Target, an alkaline proteinase inhibitor/outer membrane lipoprotein Omp19 domain-containing protein from Hyphomicrobiales: MRAVLLVGLLGTNPAFAANEPASRPSNGRFALHAEACKANDIFLTLKDDRIDLPVFSCTRLAFKPVSARGDTAVWDVAAKHCEGEEGKPGPQRFKLEAKGTSLRILWSDGAKSAPLMRCGK

Starting design, a helical minibinder of 93 residues: MIKKISKKVEKILEEFIEDLKIILEEVKDEEDKEFVKEMIDFAENSAKEFENNKVLWFIYQMALELKYAGLDISEESKEKIEKILKKLRKLKR

Co-folded model of the target and the binder:
């Protein structure tokens, strides 16, 4: 009877499988080019509930999965506080698109980044 | 035509466009010329399409693309690209 219980326990957890869509993109540092990664010319830093971009940053991010098909995943991002050089601080909404290891920002006003590659470390 | 940007951002954009036009004259490769021409066209129209922070954000992206494009340009022009990047990094508070 012990062998049956052990087999049942070992064989029954496909729910841990990588089939579940990620609730958010992984933390990381992203750049436009591999040489930019090496030179520490970082375009985007995503860490926990904060995203740092050129000229402004956003905090208190909330992520909502929109789609996950093949190697592409998209999240809606609601940031409660964004602050930059110009204008008043305030909330923003945008999308993040991951394709493989790359990341792209899709702004609600139609602006979008080039694909950004993930930097090491 | 309504501008969405402040005078400070407009000055930064105008200086960047001026640098792009100098770079265009230095570049010999026709594909690289087209790349720089497309940047100039985008930059010249960005003030009426986007607000201050987005215009600055695009300038930063374009400057980085130029830095790593492998263009055959002068050291003076490479220094101008670095100056724009440094200036924009200081604006982030």
């Amino acid at each position: 009877m012990r062998a049956v219980l052990l087999v049942g326990l070992l064989g029954t957890n496909p729910a841990f499988a990588a089939n579940e869509p990620a609730s958010r993109p992984s933390n990381g540092r992203f750049a436009l080019h591999a040489e930019a990664c090496k030179a520490n010319d970082i375009f985007l830093t995503l860490k926990d509930d904060r995203i740092d971009l050129p000229v402004f940053s956003c905090t208190r991010l909330a992520f909502k999965p929109v789609s996950a098909r093949g190697d592409t995943a998209v999240w809606d991002v609601a940031a409660k506080h964004c602050e930059g050089e110009e204008g008043k601080p305030g909330p923003q909404r945008f999308k993040l698109e991951a394709k493989g290891t790359s990341l792209r920002i899709l702004w609600s006003d139609g602006a979008k980044s080039a694909p950004l590659m993930r930097c090491g470390k | 035509m309504i501008k969405k940007i402040s005078k400070k951002v407009e000055k930064i954009l105008e200086e960047f466009i001026e640098d792009l036009k100098i770079i265009l004259e230095e570049v010999k490769d026709e594909e690289d010329k087209e790349f720089v021409k497309e940047m100039i066209d985008f930059a010249e129209n960005s003030a009426k399409e986007f607000e201050n922070n987005k215009v600055l954000w695009f300038i930063y992206q374009m400057a980085l693309e130029l830095k790593y494009a492998g263009l055959d340009i002068s050291e003076e022009s490479k220094e101008k690209i670095e100056k724009i990047l440094k200036k924009l990094r200081k604006l982030k508070r």

The site on the target has a largely nonpolar middle, formed by Phe43, Pro54, Val55, Phe56 and Trp107. Around it lie an acidic loop bearing Glu85 and Glu86, a loop running from Asp109 to Ala114, and an edge spanning Leu32 to Asp41. The binder lays helix 3 across this surface, with helices 1 and 4 adding contacts at the margins.

All structures here are computed, and every effect on binding is a model's judgement of the interface rather than a measurement. Each step alters the baseline, meaning the best design so far, and is compared with it.

Step 1, S46D, is predicted to be helpful and enters the baseline. Binder position 46 is in helix 2 and makes no steady contact with the target as either serine or aspartate, so its own contacts do not explain the gain. Elsewhere, binder Asn53 gains a hydrogen bond to the backbone of target Gly87 and binder Trp57 reaches target Ile105, while binder Tyr60 leaves target Phe43. The effect is presumably indirect.

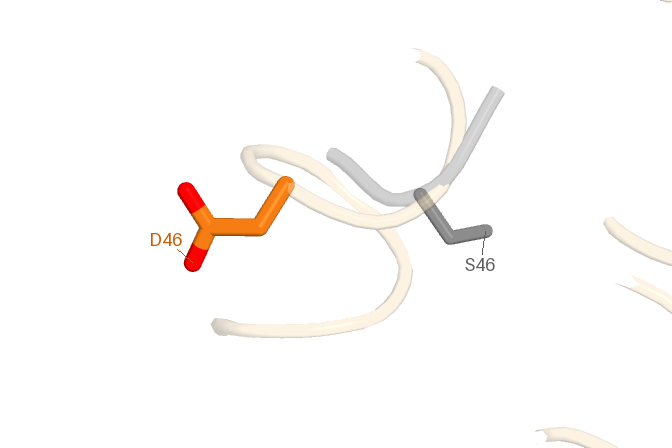
S46D, with no target residue near enough to draw; in close-ups, old side chains are gray, new ones orange and target residues blue. In every panel, a dashed line is a polar contact in that particular model; some don't hold up in repeat predictions, and the text doesn't count them.

Step 2, K8N+Y60E+L64V+Y68V, gives a much poorer predicted binder, which the model cannot place reliably. In the baseline, Tyr68 lies against target His33, Glu35 and Ala36 and hydrogen-bonds to Asp41, beside Leu64 on target Leu32. Valines have less reach and no hydroxyl. The binder also gives up the charge that pairs Lys8 with target Glu86 and puts an acid against target Pro54. Any of these could contribute.

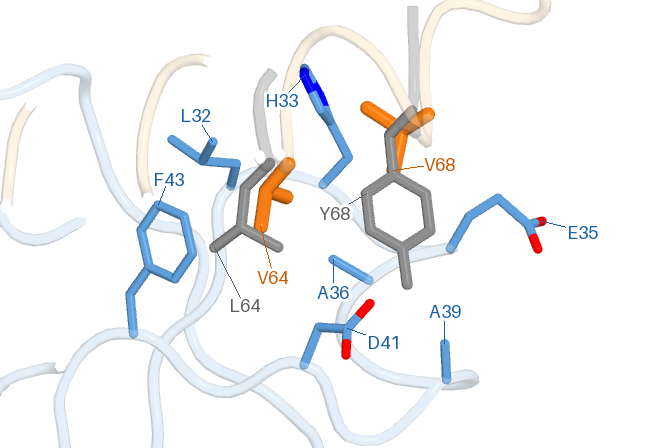
Y68V and L64V beside target Leu32, His33, Glu35, Ala36 and Asp41.

Step 3, K8I+K54R+W57Y+Y68F, is predicted to be very harmful and yields no dependable pose. The helix 3 changes look conservative, but tyrosine may not fill the space Trp57 occupies among target Phe43, Pro54, Ile105 and Trp107, and phenylalanine lacks the hydroxyl for bonding to target Asp41. Binder Arg54 keeps a positive charge for target Asp109, whereas Ile8 offers none to target Glu86.

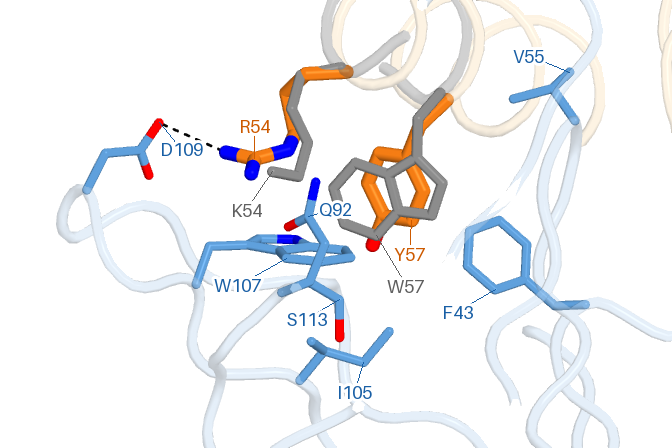
W57Y and K54R near target Phe43, Ile105, Trp107 and Asp109.

Step 4, L56R, makes a poorer predicted binder. In helix 3, Leu56 rests on target Val55. Arginine keeps that contact, hydrogen-bonds to the Val55 backbone and forms a salt bridge with target Glu85. However, target Glu86 loses its salt bridge to binder Lys8 and its packing with binder Val9 and Asn52. The new ion pair seems to come at the cost of the existing hold on that loop.

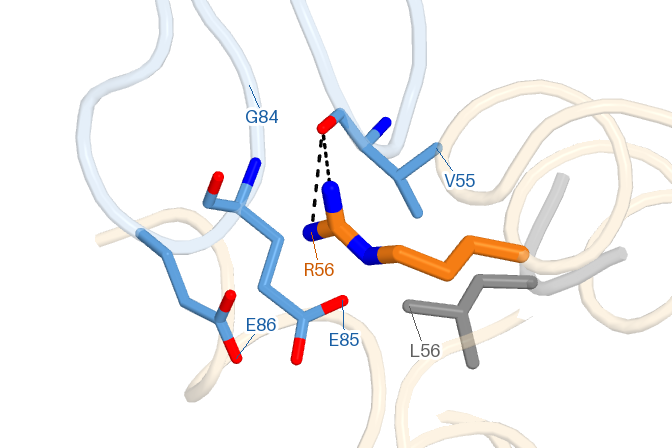
L56R with target Val55, Glu85 and Glu86.

Step 5, N53S+F58H+Q61Y+L64F, is predicted to do great harm, and the binding mode becomes uncertain. All of these changes lie in helix 3. Baseline Asn53 hydrogen-bonds to the target backbone from Glu85 to Gly87, which serine may be too short to do. Gln61 bonds to the backbone of target Ala114 and shares target Leu32 with Leu64, so rings at both positions could crowd each other. Histidine also makes the contact between binder position 58 and target Ala111 more polar.

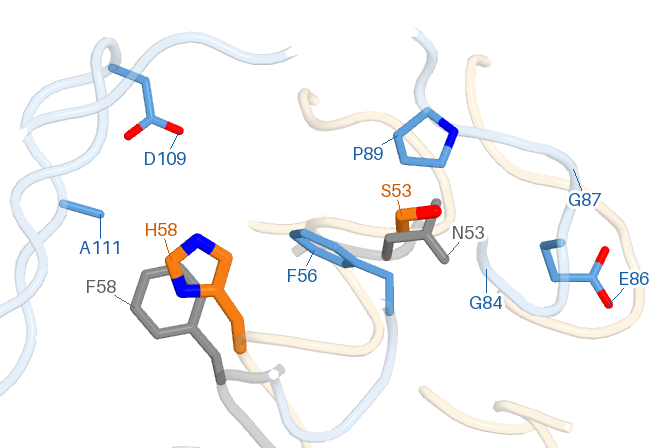
N53S and F58H near target Phe56, Glu86, Gly87 and Ala111.

Step 6, K8R+L56I+W57I+K67R, produces a far poorer predicted binder. Binder Arg8 pairs with both Glu85 and Glu86 of the target, Arg67 keeps the salt bridge to target Asp41, and Ile56 stays on target Val55. The conspicuous loss is at binder position 57, where isoleucine touches only target Phe43 and Phe56, giving up Pro54, Ile105, Trp107, Lys112 and Ser113. Removing the broad indole ring is the likeliest cause, though it is not tested alone.

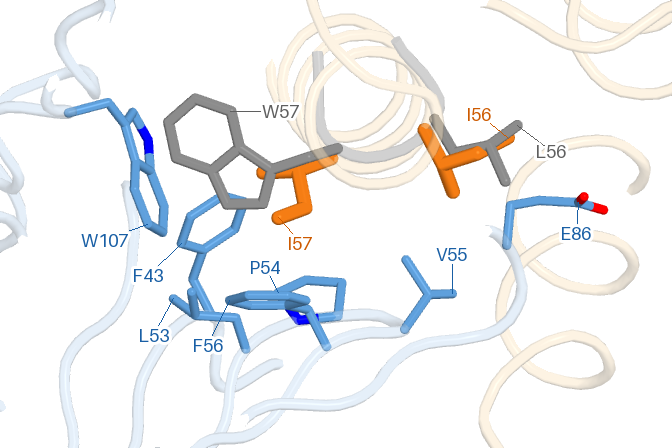
W57I and L56I against target Phe43, Pro54, Val55, Phe56 and Trp107.

Step 7, L56K+Q61I+R89Y+R93Y, is predicted to be severely harmful, with no trustworthy placement of the binder. Isoleucine cannot make Gln61's side-chain hydrogen bond to the target Ala114 backbone, and tyrosine cannot replace the salt bridge from Arg89, in helix 4, to target Asp41. Binder Lys56 brings a charge to the nonpolar contact with target Val55. Binder Arg93 only grazes target Glu85 and has little to lose.

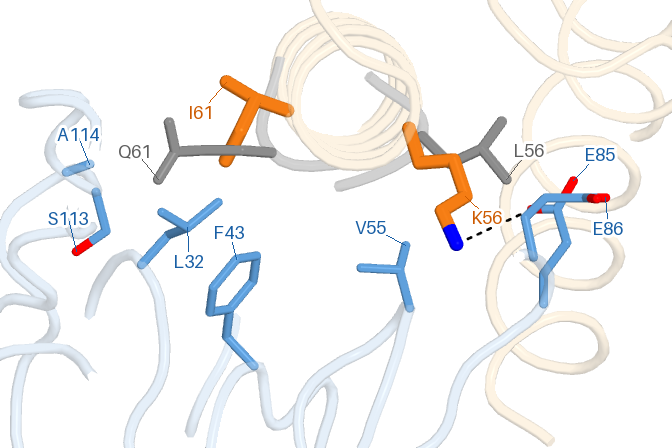
Q61I and L56K near target Leu32, Phe43, Val55 and Ala114.

Step 8, Q61L+L64F, leaves a much poorer predicted binder whose pose is unresolved. Both binder positions face target Leu32, so more hydrophobic side chains might seem suitable. But leucine lacks the amide that bonds to the target Ala114 backbone, and phenylalanine may be too bulky between target Leu32 and Asp41. The step does not separate these explanations.

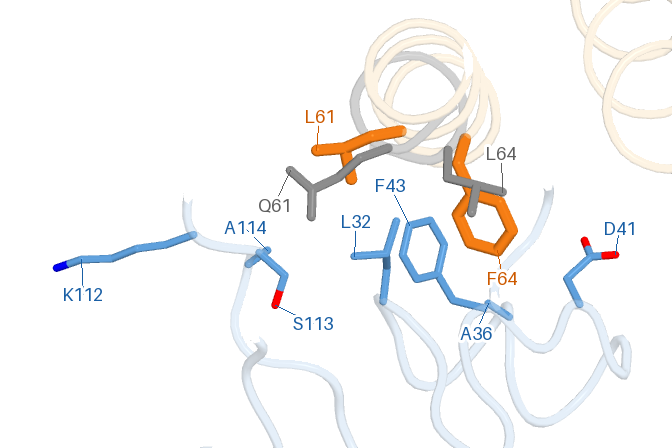
Q61L and L64F among target Leu32, Asp41, Phe43 and Ala114.

Step 9, L56I+Y60Q+E65D+Y68Q, is predicted to be strongly harmful, and the model settles on no convincing complex. Binder Tyr60 and Tyr68 lay their rings against target Pro54 and the His33 to Asp41 edge, respectively. Glutamine can hydrogen-bond but offers much less flat surface for packing. The other changes are milder, as binder position 56 stays hydrophobic and Glu65 has only a glancing contact to begin with.

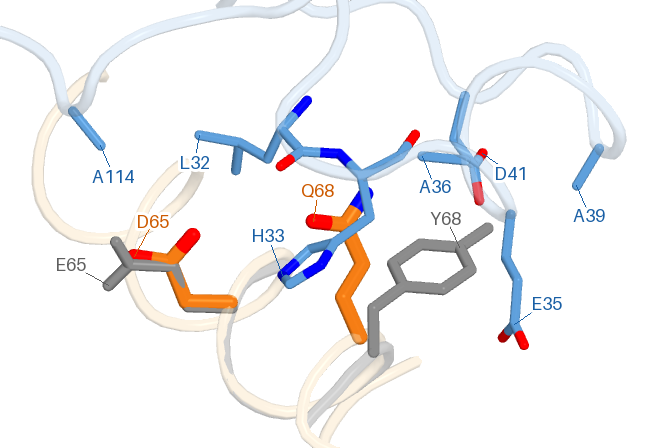
Y68Q and E65D, overlaid on the baseline pose, near target Leu32, His33, Asp41 and Ala114.

Step 10, N52Y+W57M+F58M+K92Y, results in a far poorer predicted binder. Binder Met57 keeps target Phe43 and Trp107 and finds Leu53 and Phe56, but loses Pro54, Ile105, Lys112 and Ser113. Binder Met58 hardly reaches target Ala111, and the Lys8 salt bridge to target Glu86 disappears. Tyr52 stays on Glu86, and Tyr92 gains a hydrogen bond to target Asp52 and packing from Pro54 to Phe56. These gains apparently cannot offset the losses, of which the tryptophan is again a leading suspect.

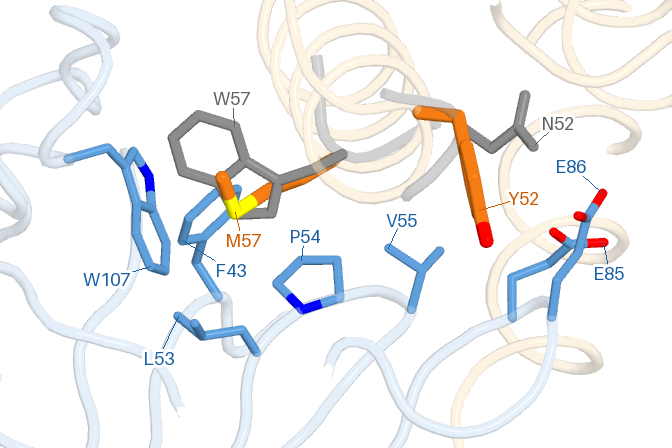
W57M and N52Y with target Phe43, Pro54, Glu86 and Trp107.

Step 11, K8A+K54E+Y60M+L91F, is predicted to be very harmful and has no credible pose. It removes the lysines that pair with target Glu86 and Asp109, and binder Glu54 would probably repel the latter. The packing of binder position 60 on target Pro54 and position 91 on target Glu85 is altered too, so charge cannot be singled out.

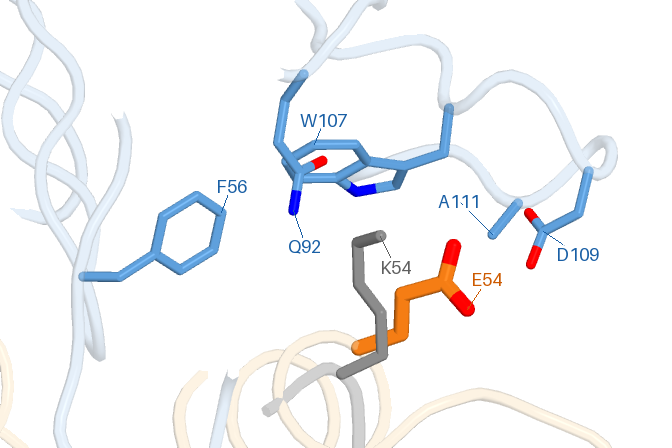
K54E near target Phe56, Trp107, Asp109 and Ala111.

Step 12, F50E+N52E+E65K+L91Q, is also a much poorer predicted binder, and its placement is unreliable. Baseline Phe50, in the loop before helix 3, packs against target Asp109, and Asn52 against target Glu86. Glutamates there would put negative charge next to negative charge, a plausible reason for the drop. The binder's Leu91 contact with target Glu85 also turns polar, while position 65 is peripheral.

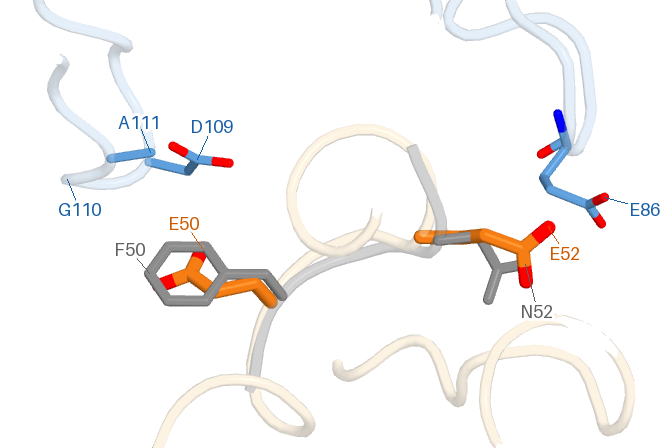
F50E and N52E, overlaid on the baseline pose, near target Glu86, Asp109 and Ala111.

Step 13, K8R+Y60A, is predicted to be very helpful, and both changes join the baseline. In helix 1, Arg8 keeps the salt bridge with target Glu86. Binder Ala60 still touches target Pro54 despite losing the ring, and Trp57 now reaches target Leu53, although some hydrogen bonds to the acidic loop disappear. The contacts do not account for so large a gain. A small residue at position 60 may let helix 3 seat better, or arginine may hold the glutamate more effectively, but neither change is isolated.

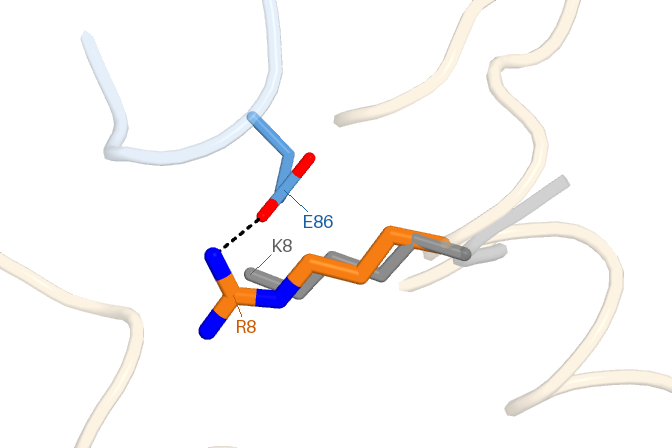
K8R beside target Glu86.

Step 14, I5L+N53R+E65M+K80N, yields a better predicted binder and becomes the baseline. Binder Arg53 retains the contact with target Phe56, adds packing on Gly87 and makes a backbone-to-backbone hydrogen bond with Glu86. Its positive charge should also suit this acidic loop, though no salt bridge appears. Binder positions 5 and 80 have no steady target contact, and Met65 only brushes target Leu32. Arg53 is thus the most plausible contributor, without proof.

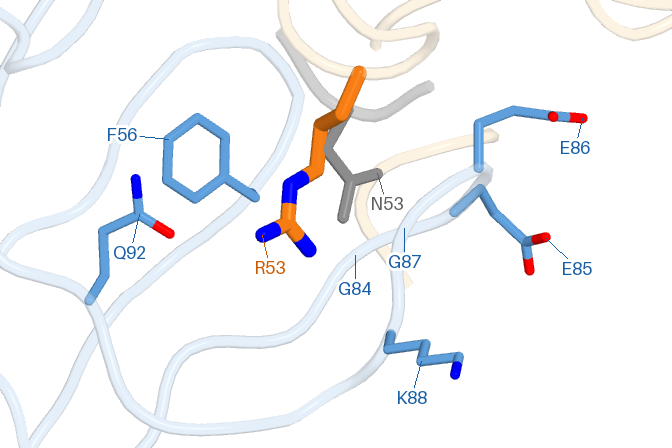
N53R alongside target Phe56, Glu85, Glu86 and Gly87.

Step 15, F50L+Q61N+M65F+L88A, is predicted to be highly harmful, leaving the pose in doubt. Asparagine keeps the amide of Gln61 but is one carbon shorter and may fall short of the target Ala114 backbone. Smaller side chains at binder positions 50 and 88 would thin the packing on target Asp109 and Val55, while Phe65 adds bulk near target Leu32.

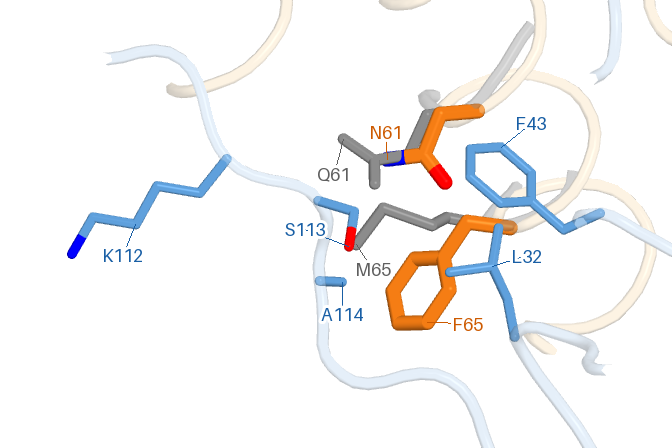
Q61N and M65F, overlaid on the baseline pose, near target Leu32, Phe43 and Ala114.

Step 16, I22T+R93Q, is predicted to be harmless but brings no clear gain, so the baseline stays. Binder position 22, in helix 1, has no steady target contact before or after. At the binder's C-terminus, Gln93 gives up only a faint touch on target Glu85.

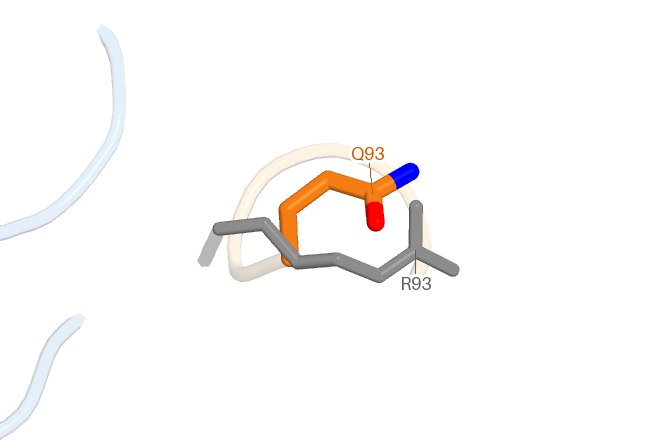
R93Q, with no target residue near enough to draw.

Step 17, R8D+N52V+L91N+R93K, gives a poorer predicted binder. Baseline Arg8 forms salt bridges with target Glu85 and Glu86, whereas Asp8 sets a like charge close to Glu86, probably the main cost. Binder Val52 still packs on Glu86, Asn91 trades packing on target Glu85 for a backbone hydrogen bond, and Lys93 remains marginal. Binder Arg53 also loses its backbone bond to the loop.

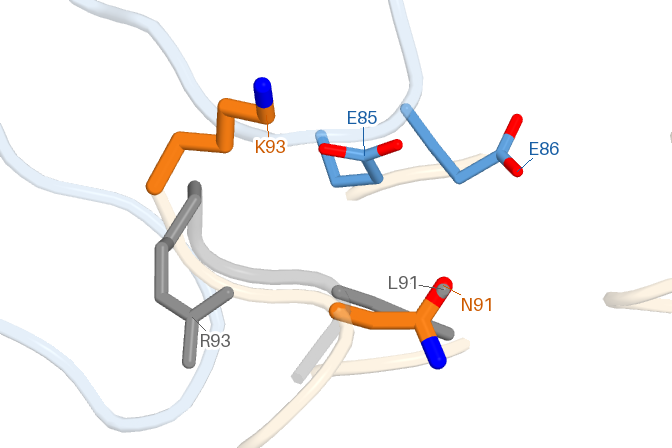
L91N and R93K near target Glu85 and Glu86.

Step 18, K54F, is predicted to be harmful. Binder Lys54 packs on target Trp107 while its charged tip pairs with Asp109. Phenylalanine keeps Trp107 and adds target Phe56, but the salt bridge goes, as do the neighbouring Arg53's contacts with target Glu86 and Gly87. Extra aromatic packing appears not to repay those losses.

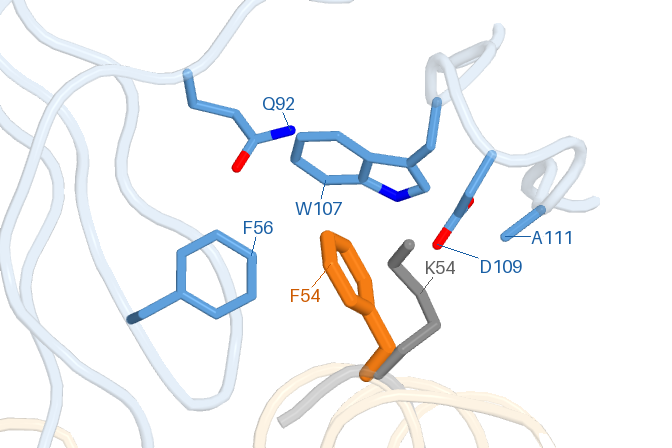
K54F with target Phe56, Trp107 and Asp109.

Step 19, S6H+V9G+A60W+Q61V, makes a far poorer predicted binder with no well-defined pose. Baseline Ser6 hydrogen-bonds to target Glu86 and Val9 packs against it, and both are replaced. In helix 3, tryptophan puts great bulk where alanine suffices against target Pro54, and valine has no side-chain donor for the target Ala114 backbone. The individual shares cannot be told apart.

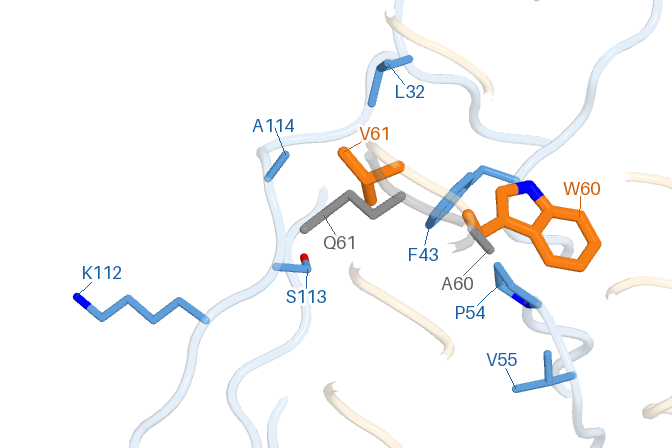
Q61V and A60W near target Leu32, Phe43, Pro54 and Ala114.

The best design is the one from step 14, carrying I5L+K8R+S46D+N53R+Y60A+E65M+K80N. It is a much better predicted binder than the starting design, and its interface is modelled with confidence.

Final design: MIKKLSKRVEKILEEFIEDLKIILEEVKDEEDKEFVKEMIDFAENDAKEFENRKVLWFIAQMALMLKYAGLDISEESKENIEKILKKLRKLKR

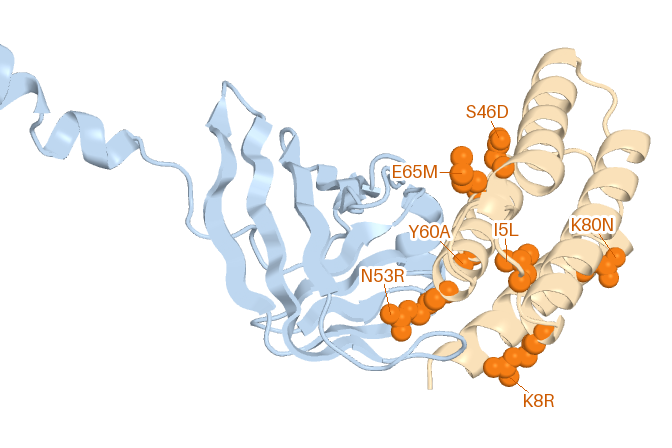
The whole final complex, with the target pale blue, the binder pale orange and side chains that differ from the start as orange spheres.

The predictions favor a binder whose helix 3 carries the interface. They favor tryptophan at position 57, spanning target Phe43, Pro54, Phe56 and Trp107, and glutamine at 61, reaching the target Ala114 backbone. Binder Leu64 and Tyr68 cover the edge around target Leu32 and Asp41. Every variant that replaces one of these residues is a much poorer predicted binder, though always with other changes present. Leucine at binder position 56 suits target Val55, and alanine at 60 is enough for target Pro54.

Around that centre, the predictions favor positive side chains facing the target's acids: binder Arg8 at Glu85 and Glu86, with Arg53 along the same loop, Lys54 at Asp109, Lys67 and Arg89 at Asp41, and Lys92 at Asp52. Single changes support lysine over phenylalanine at 54, leucine over arginine at 56, and aspartate over serine at 46, away from the interface. The things to avoid appear to be acids facing target Glu86 or Asp109, smaller residues at binder position 57, loss of the glutamine at 61, and new contacts that displace the existing hold on the acidic loop.